# Mutating a minibinder against a Sharpea PTS IIA component

The target is a glucose-family IIA component from Sharpea, part of the phosphotransferase system (PTS) that couples bacterial sugar uptake to phosphorylation.

Target sequence: MFHLFNRKKEDLIVAPFDGEMFSITKVNDPVFAQKMMGDGIALKSTKDKLTVCAPATGQLEVLFNTGHAFGIALESGVKVLVHIGLDTVNAQGDGFKVLNKKQGDFVKALDPIVEVDLVKLSKDYDTTVMVVVTEAAGKQITFKKPMHVALGDSLIQ

The starting binder is a helical protein of 67 residues: MRSKSWVVAEEFLYILGEIFKGTLTEEEVEELIARLRRLVEEKGVDLLIFEILARRLRKAFRRQKAR

The two are predicted to dock like this:
């Protein structure tokens, strides 16, 4: 069950917050659910206020000032997108607070990136968070089955 | 809650299908991608989604032409 190879995979992409992990195919958005953006998982939190952390170590290649999404480019060439909620670009930053990070910054897994007011967002938006490998760079990346995860738990097998 | 990206997903699949037919020039693919960008903007869908989808369409086109 546990091996050095599996430990390296666990260190690559980790849960950005405590939540319930489920299949990306269950997201109510065909762009995500049909894996048009890449393979990934969905996460849902029950908290009122959420700190979303970096799920991987690398360059914060994309960070919108609106705070609804960010992307990390790993040294291997793998790219991971965290997209917070569905259609939340339309919140225009309302309910999001970017936490002392800028596009281009180097980040380590678990660094706080954005704070989210889930109570406010849930009034108008599906607050499901997607963690998607948008570029696999030839790597074999297999996500775990649905389960509860804690911040920093590996999302991959 | 319903997603604004339904029409974007349909257009993405249409473009991908046209690429797999193998009849498009690079210029034609880029025009379809530009149309996708306009659709994404018009529907208020995230431009990040467009950038990622466009990259994947271009990759599919290059793979089709290499066969």
């Amino acid at each position: 069950m546990f091996h050095l190879f599996n430990r390296k995979k666990e260190d690559l992409i980790v849960a950005p917050f405590d939540g319930e992990m489920f299949s990306i195919t269950k997201v109510n958005d065909p762009v995500f659910a049909q894996k048009m953006m890449g393979d990934g998982i969905a996460l849902k939190s029950t908290k009122d206020k959420l700190t979303v952390c970096a799920p991987a170590t690398g360059q914060l290649e994309v960070l919108f000032n609106t705070g609804h999404a960010f992307g990390i480019a790993l040294e291997s060439g793998v790219k991971v997108l965290v997209h917070i909620g569905l259609d939340t670009v339309n919140a225009q930053g309302d309910g999001f607070k970017v936490l002392n990070k800028k596009q281009g910054d180097f980040v380590k897994a678990l660094d706080p990136i954005v704070e989210v007011d889930l109570v406010k967002l849930s009034k108008d938006y599906d607050t499901t968070v997607m963690v998607v490998v948008t570029e696999a760079a030839g790597k074999q990346i297999t996500f775990k089955k649905p389960m509860h995860v804690a911040l920093g738990d590996s999302l991959i097998q | 809650m319903r997603s604004k990206s339904w029409v974007v997903a349909e257009e993405f699949l249409y473009i991908l299908g046209e690429i797999f037919k193998g009849t498009l020039t690079e210029e034609e693919v880029e025009e379809l991608i530009a149309r996708l960008r306009r659709l994404v903007e018009e529907k208020g869908v995230d431009l990040l989604i467009f950038e990622i989808l466009a990259r994947r369409l271009r990759k599919a086109f290059r793979r089709q032409k290499a066969r």

The target's site combines a hydrophobic surface, including Pro30, Val31, Phe32, Met36, Met37, Phe64 and Leu81, with polar residues such as Asp29, His68, His83, Thr134 and Glu135. The binder faces it with helices 1 and 3 and the loop preceding helix 3.

Each trial mutates the best binder so far, called the incumbent. All structures and outcomes are computational predictions, assessed at the interface rather than measured.

## Trial 1: Leu48→Glu, Ile49→Val, Arg55→Leu

In binder helix 3, Leu48 rests on target Phe64 and Leu81, Ile49 meets target Phe32 and Met37, and Arg55 hydrogen-bonds to target Thr134. Against the incumbent, these mutations are predicted to leave a far poorer binder. No reliable pose emerges. A carboxylate on a hydrophobic patch is plausibly costly, but its effect is not isolated.

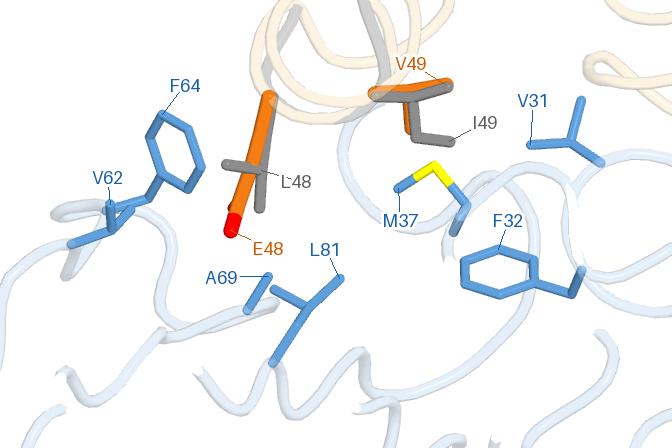
Ile49→Val and Leu48→Glu overlaid on the earlier pose, with old side chains gray, new ones orange and target residues, including Phe32, Met37, Phe64 and Leu81, blue. Dashes in these pictures mark polar contacts in a single prediction; the text counts only contacts that most of the models share.

## Trial 2: Met1→Tyr, Phe12→Ile, Ile52→Gln

Binder Met1 touches target Tyr125, Phe12 touches target Met36, and Ile52 lies against target Met37 and Thr134. Put simply, the mutations are expected to make the binder stick much less tightly. Its placement is uncertain; losing an aromatic ring and putting an amide beside methionine may both contribute.

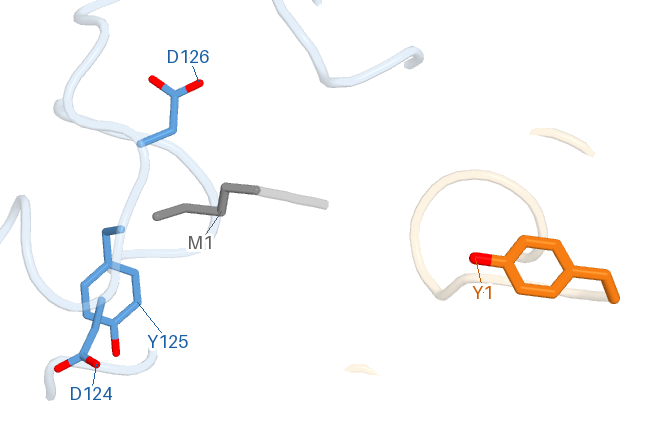
Met1→Tyr overlaid on the earlier pose, near target Asp124, Tyr125 and Asp126.

## Trial 3: Ser3→Asp

Ser3, in the binder's opening loop, has no consistent target partner. Mutating it to aspartate yields a looser binder in the prediction. Asp3 finds no partner either, while binder Arg55 loses its hydrogen bond to the target Thr134 backbone. Local contacts do not explain the result.

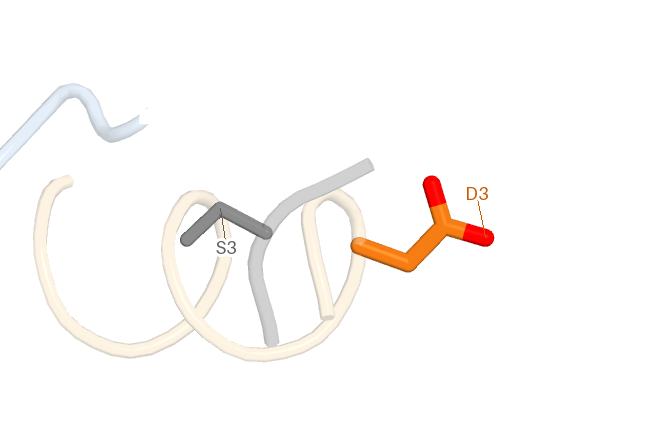
Ser3→Asp with the old binder overlaid on the new pose and no target residue close enough to draw.

## Trial 4: Arg2→Asn, Ser5→Phe, Arg56→Tyr

Binder Arg2 grazes target Asn28 and Asp87, and Ser5 hydrogen-bonds to target Asp29. Binder Arg56 rests on target Met37 and bonds to the target backbone at Met36 and Thr134. The mutations render the modelled binder much less sticky. No dependable pose results, perhaps because the aromatic replacements cannot reproduce those hydrogen bonds.

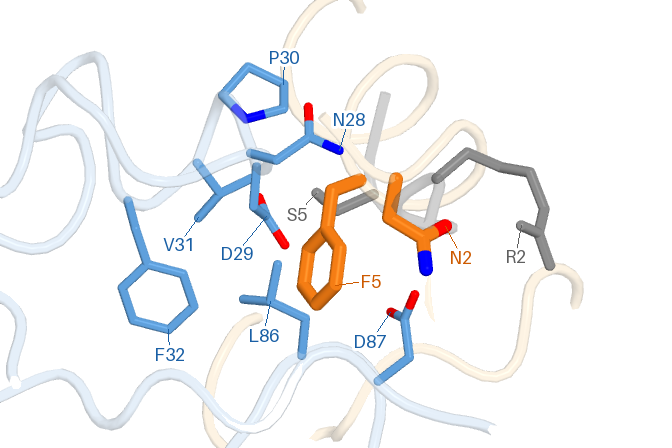
Ser5→Phe and Arg2→Asn overlaid on the earlier pose, near target Asn28, Asp29, Pro30 and Asp87.

## Trial 5: Ala9→Val, Phe12→Tyr, Ile49→Val

Binder Ala9 and Phe12 share target Met36, with Ala9 also touching target Pro30, while Ile49 meets target Phe32 and Met37. Against the incumbent, the combination is predicted to leave a much poorer binder. It cannot be placed with confidence. Even conservative mutations may spoil a close fit by adding bulk in one place and removing it in another.

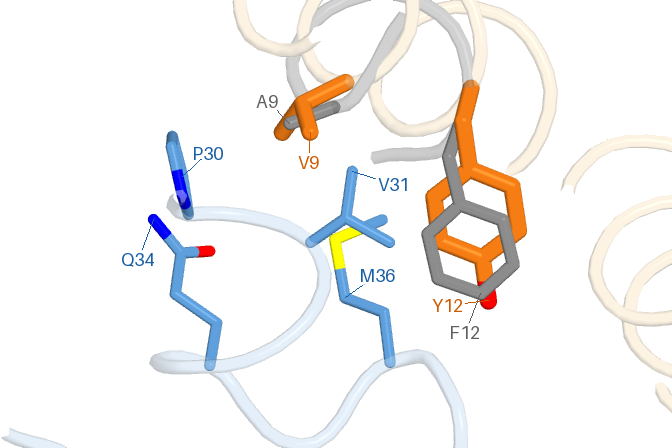
Ala9→Val and Phe12→Tyr beside target Pro30, Val31, Gln34 and Met36.

## Trial 6: Met1→Ser, Phe20→Glu, Lys59→Gln

Binder Met1 touches target Tyr125, Phe20 has no lasting target contact, and Lys59 forms a salt bridge with target Glu135. The mutations are expected to make the binder stick more tightly, and all three are carried forward.

Ser1 now brushes target Asn28, and Gln59 only grazes target Glu135. Binder Arg56 gains a hydrogen bond to the target Met37 backbone, while Arg55 loses its bond to the target Thr134 side chain. These contacts do not clearly explain the gain, and no single mutation can be credited.

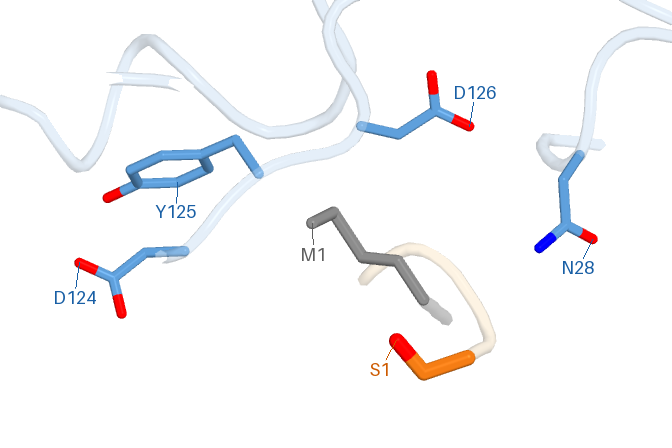
Met1→Ser with target Asn28, Asp124, Tyr125 and Asp126.

## Trial 7: Ser3→Arg, Asp46→His, Arg55→Asp

In the new incumbent, hydrogen bonds link Ser3 to target Asp29, loop residue Asp46 to target His68 and His83, and Arg55 to the target Thr134 backbone. Applied together, the mutations yield a far looser predicted binder. The pose is unresolved. Histidine lacks aspartate's negative charge, and aspartate cannot donate hydrogen bonds as arginine does; either could matter.

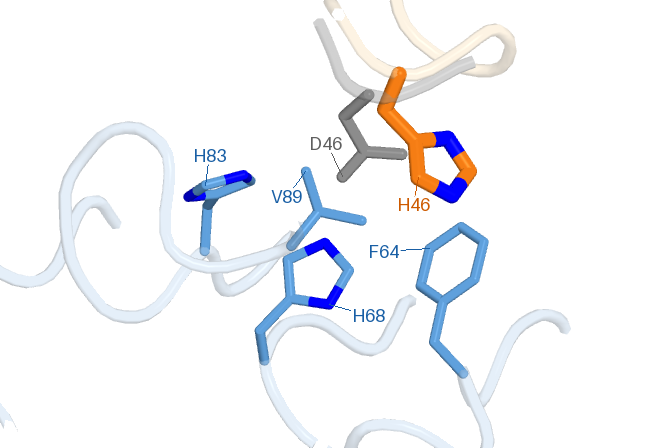
Asp46→His among target Phe64, His68, His83 and Val89.

## Trial 8: Ser5→His, Val8→Lys, Asp46→Gly

Binder Ser5 bonds to target Asp29 and touches target Val31, which Val8 grazes, while Asp46 engages the target histidines. These mutations render the binder far less sticky in the model. No trustworthy pose remains. Glycine removes the histidines' side-chain partner, one possible cause among several.

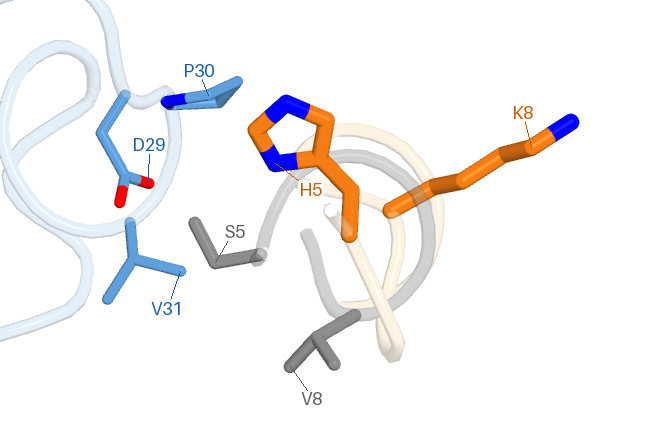
Ser5→His and Val8→Lys near target Asp29, Pro30 and Val31.

## Trial 9: Val45→Lys, Ile49→Asn, Ile52→Val

Binder Val45 skims target Val89, while Ile49 and Ile52 both press against target Met37. Against the incumbent, the mutations are predicted to leave a far poorer binder. New contacts cannot be assigned reliably, but polar asparagine and shorter valine probably cover the methionine less well.

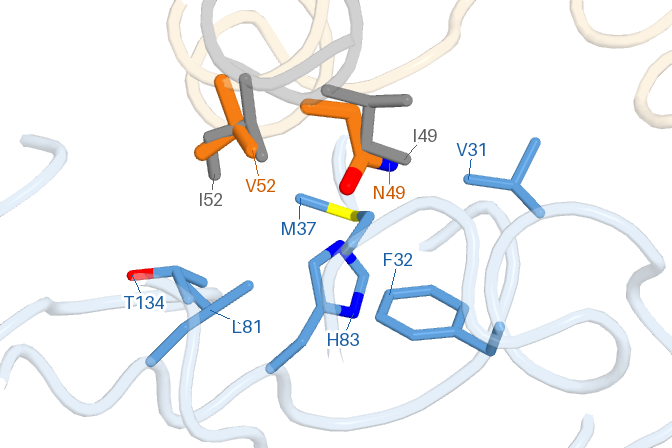
Ile52→Val and Ile49→Asn near target Phe32, Met37, Leu81 and Thr134.

## Trial 10: Ser3→Arg, Leu13→Met, Asp46→Ala

Binder Ser3 bonds to target Asp29, Leu13 touches target Met36, and Asp46 bonds to both target histidines. Put simply, the variant is expected to stick much less tightly.

Arg3 has no steady partner, whereas Met13 keeps the methionine contact. Ala46 touches target Val89 but loses the histidine bonds, and binder Gly44 loses its backbone bond to target Asn90. Disruption of this loop's polar network is a likely contributor.

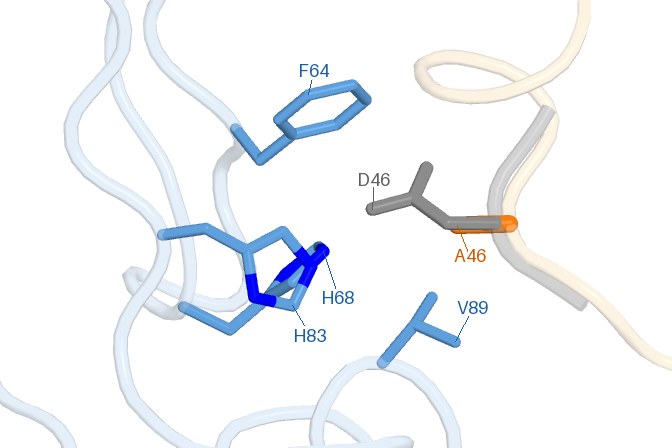
Asp46→Ala among target Phe64, His68, His83 and Val89.

## Trial 11: Phe12→Leu

Phe12, in binder helix 1, lies against target Met36. Leucine here yields a much looser binder in the computation. It still touches the methionine, but binder Arg56 loses its bond to the target Met37 backbone. Aromatic rings interact favorably with methionine sulfur, and this isolated mutation suggests that hydrophobicity alone cannot replace the ring.

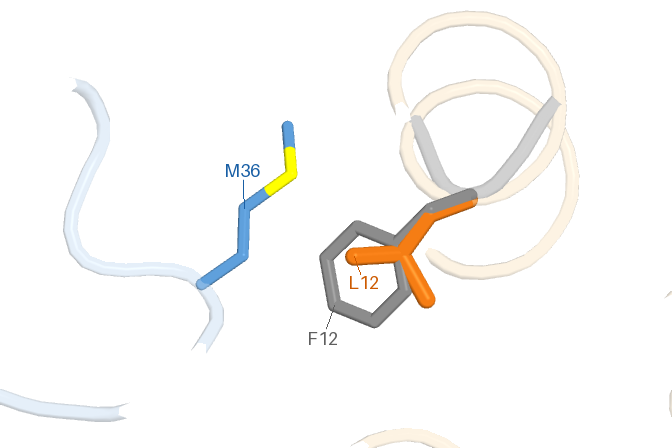
Phe12→Leu beside target Met36.

## Trial 12: Trp6→Gln

Trp6, early in binder helix 1, rests on target Pro30. Glutamine renders the modelled binder stickier toward the target, and the mutation joins the incumbent.

Gln6 keeps the proline contact. Binder Ser5 shifts its packing from target Val31 to Pro30, Val8 settles onto target Val31, and Arg55 regains its bond to the target Thr134 side chain. The smaller residue may let the helix seat better.

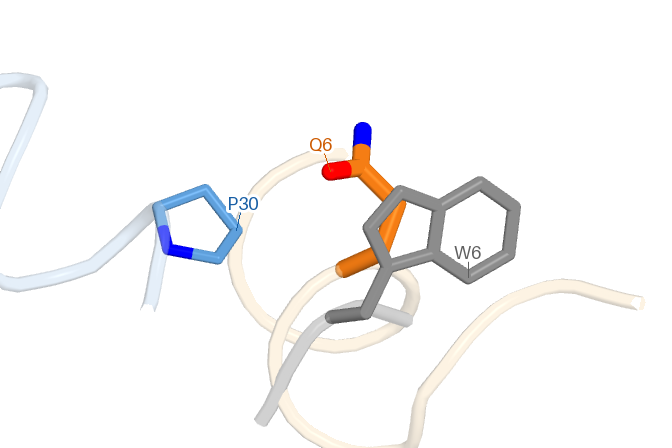
Trp6→Gln beside target Pro30.

## Trial 13: Gln6→Phe, Asp46→Val, Arg55→Gln

Binder Gln6 touches target Pro30, Asp46 engages the target histidines, and Arg55 bonds to target Thr134 near the like charge of target Lys79. Against the incumbent, the mutations are predicted to leave a far poorer binder.

Phe6 stays on the proline, Val46 touches target Phe64 and Val89, and Gln55 bonds to target Glu135 instead. Binder Val8 and Leu53 both leave target Val31. Any relief of charge repulsion seems insufficient to offset the lost bonds and packing.

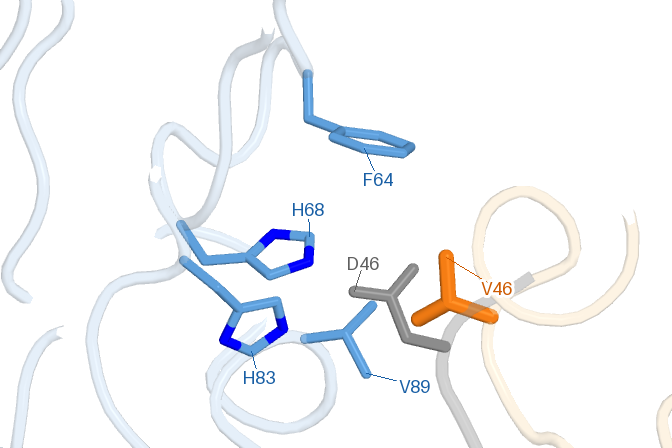
Asp46→Val among target Phe64, His68, His83 and Val89.

## Trial 14: Ser5→Ala, Phe12→Tyr, Leu48→Ile

Binder Ser5 bonds to target Asp29, Phe12 touches target Met36, and Leu48 covers target Phe64 and Leu81. The mutated binder is expected to stick about as tightly as before, so the incumbent stays.

Ala5 loses the hydrogen bond but still touches target Pro30, Tyr12 keeps the methionine contact, and Ile48 meets target Val62 and Phe64. Retaining small, aromatic and aliphatic character, respectively, appears sufficient, although opposing effects could cancel.

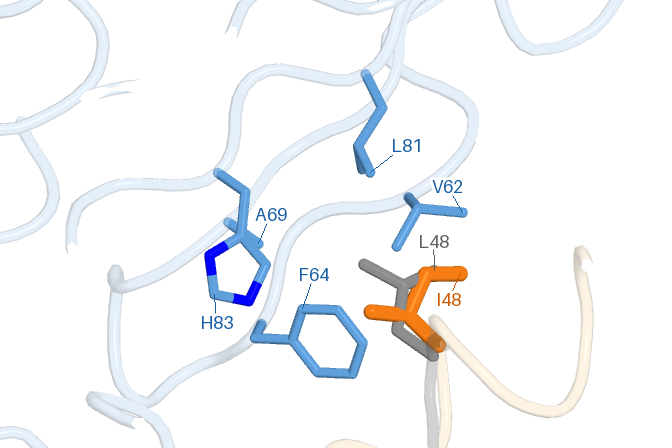
Leu48→Ile near target Val62, Phe64 and Leu81.

## Trial 15: Phe12→Leu, Ile49→Glu, Arg55→Gly

Binder Phe12 contacts target Met36, Ile49 meets target Phe32 and Met37, and Arg55 bonds to target Thr134. Applied to the incumbent, the mutations yield a far looser predicted binder.

Leu12 retains its partner, Glu49 keeps only target Met37, and Gly55 has no steady contact. Leucine at position 12 was already unfavorable alone; a charge on hydrophobic surface and the missing arginine may add to the cost.

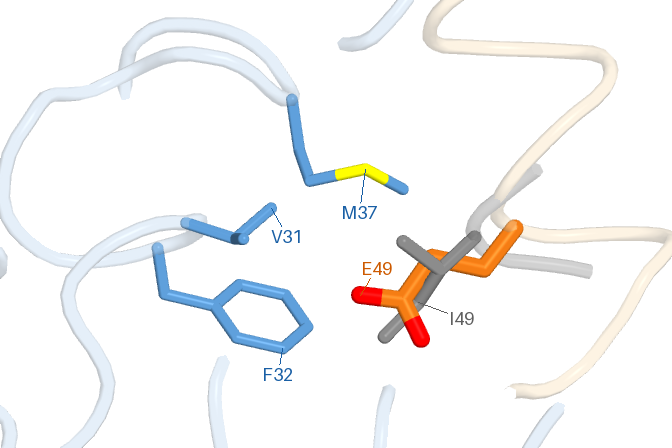
Ile49→Glu near target Val31, Phe32 and Met37.

## Trial 16: Ala9→Val, Asp46→Phe, Leu53→Ile

Binder Ala9 touches target Pro30 and Met36, Asp46 bonds to the target histidines, and Leu53 spans target Val31, Met36 and Met37. The mutations are computed to render the binder much less sticky.

Val9 additionally reaches target Val31 and Gln34, while Ile53 keeps only target Met36. Phe46 lies against target Phe64, His68 and Val89 without hydrogen bonding, and binder Leu13 leaves target Met36. The added bulk may displace neighbors rather than improve the fit.

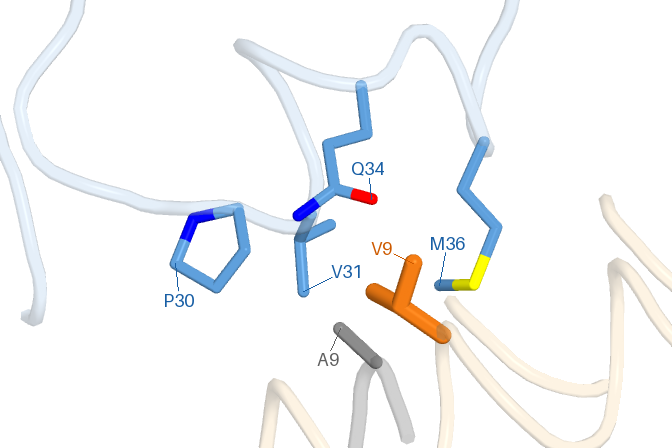
Ala9→Val among target Pro30, Val31, Gln34 and Met36.

## Trial 17: Ser5→Val, Gly44→Ile, Leu48→Trp

Binder Ser5 bonds to target Asp29, the Gly44 backbone bonds to target Asn90, and Leu48 covers target Phe64 and Leu81. Against the incumbent, the mutations are predicted to leave a much poorer binder.

Val5 touches target Asp29, Pro30 and Val31 without a hydrogen bond, Ile44 merely brushes target Val89, and Trp48 adds target Val62. Binder Asp46 loses its bond to target His83, suggesting that larger neighbors disturb the loop.

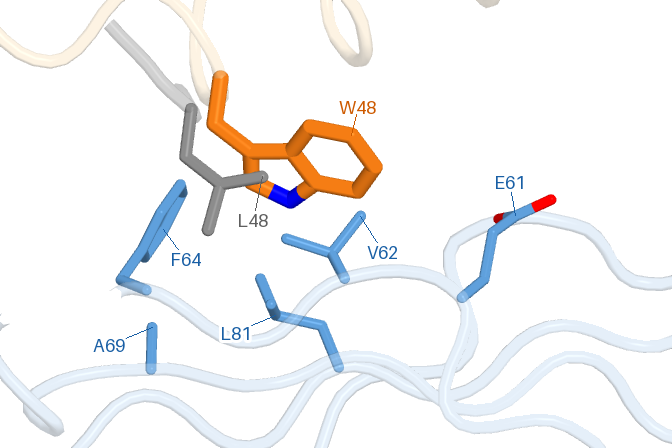
Leu48→Trp near target Val62, Phe64 and Leu81.

## The final design

The best design is the incumbent from trial 12, carrying Met1→Ser, Trp6→Gln, Phe20→Glu and Lys59→Gln. It is predicted to be a far better binder than the starting design, with a confidently modelled interface in which binder Gln59 hydrogen-bonds to target Glu135.

Final sequence: SRSKSQVVAEEFLYILGEIEKGTLTEEEVEELIARLRRLVEEKGVDLLIFEILARRLRQAFRRQKAR

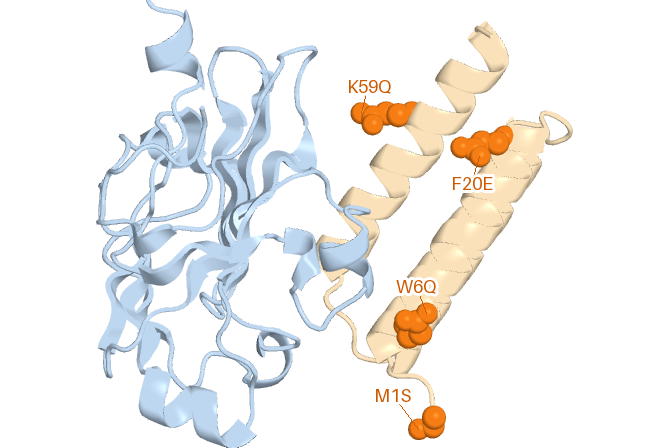
The final complex, with the target pale blue, the binder pale orange and side chains that differ from the start as orange spheres.

## What this target wants from a binder

The predictions favor close hydrophobic cover over target Met36 and Met37, supplied by binder Ala9, Phe12, Leu13, Ile49, Ile52 and Leu53. Binder position 12 appears to need an aromatic ring, since leucine alone is costly while tyrosine is tolerated in one combination. Binder position 48 suits leucine or isoleucine against target Phe64.

They also favor keeping the polar anchors: binder Asp46 against target His68 and His83, binder Gly44 beside target Asn90, and binder Arg55 and Arg56 bonded to the target backbone. Every variant replacing one of these fares far worse, although each carries other mutations too.

The predicted gains come from small or polar residues around the periphery, with only Trp6→Gln tested alone. The predictions argue against aspartate at binder position 3 and, less certainly, against polar or charged residues at positions 48, 49 and 52 and extra bulk at positions 9, 44 and 48.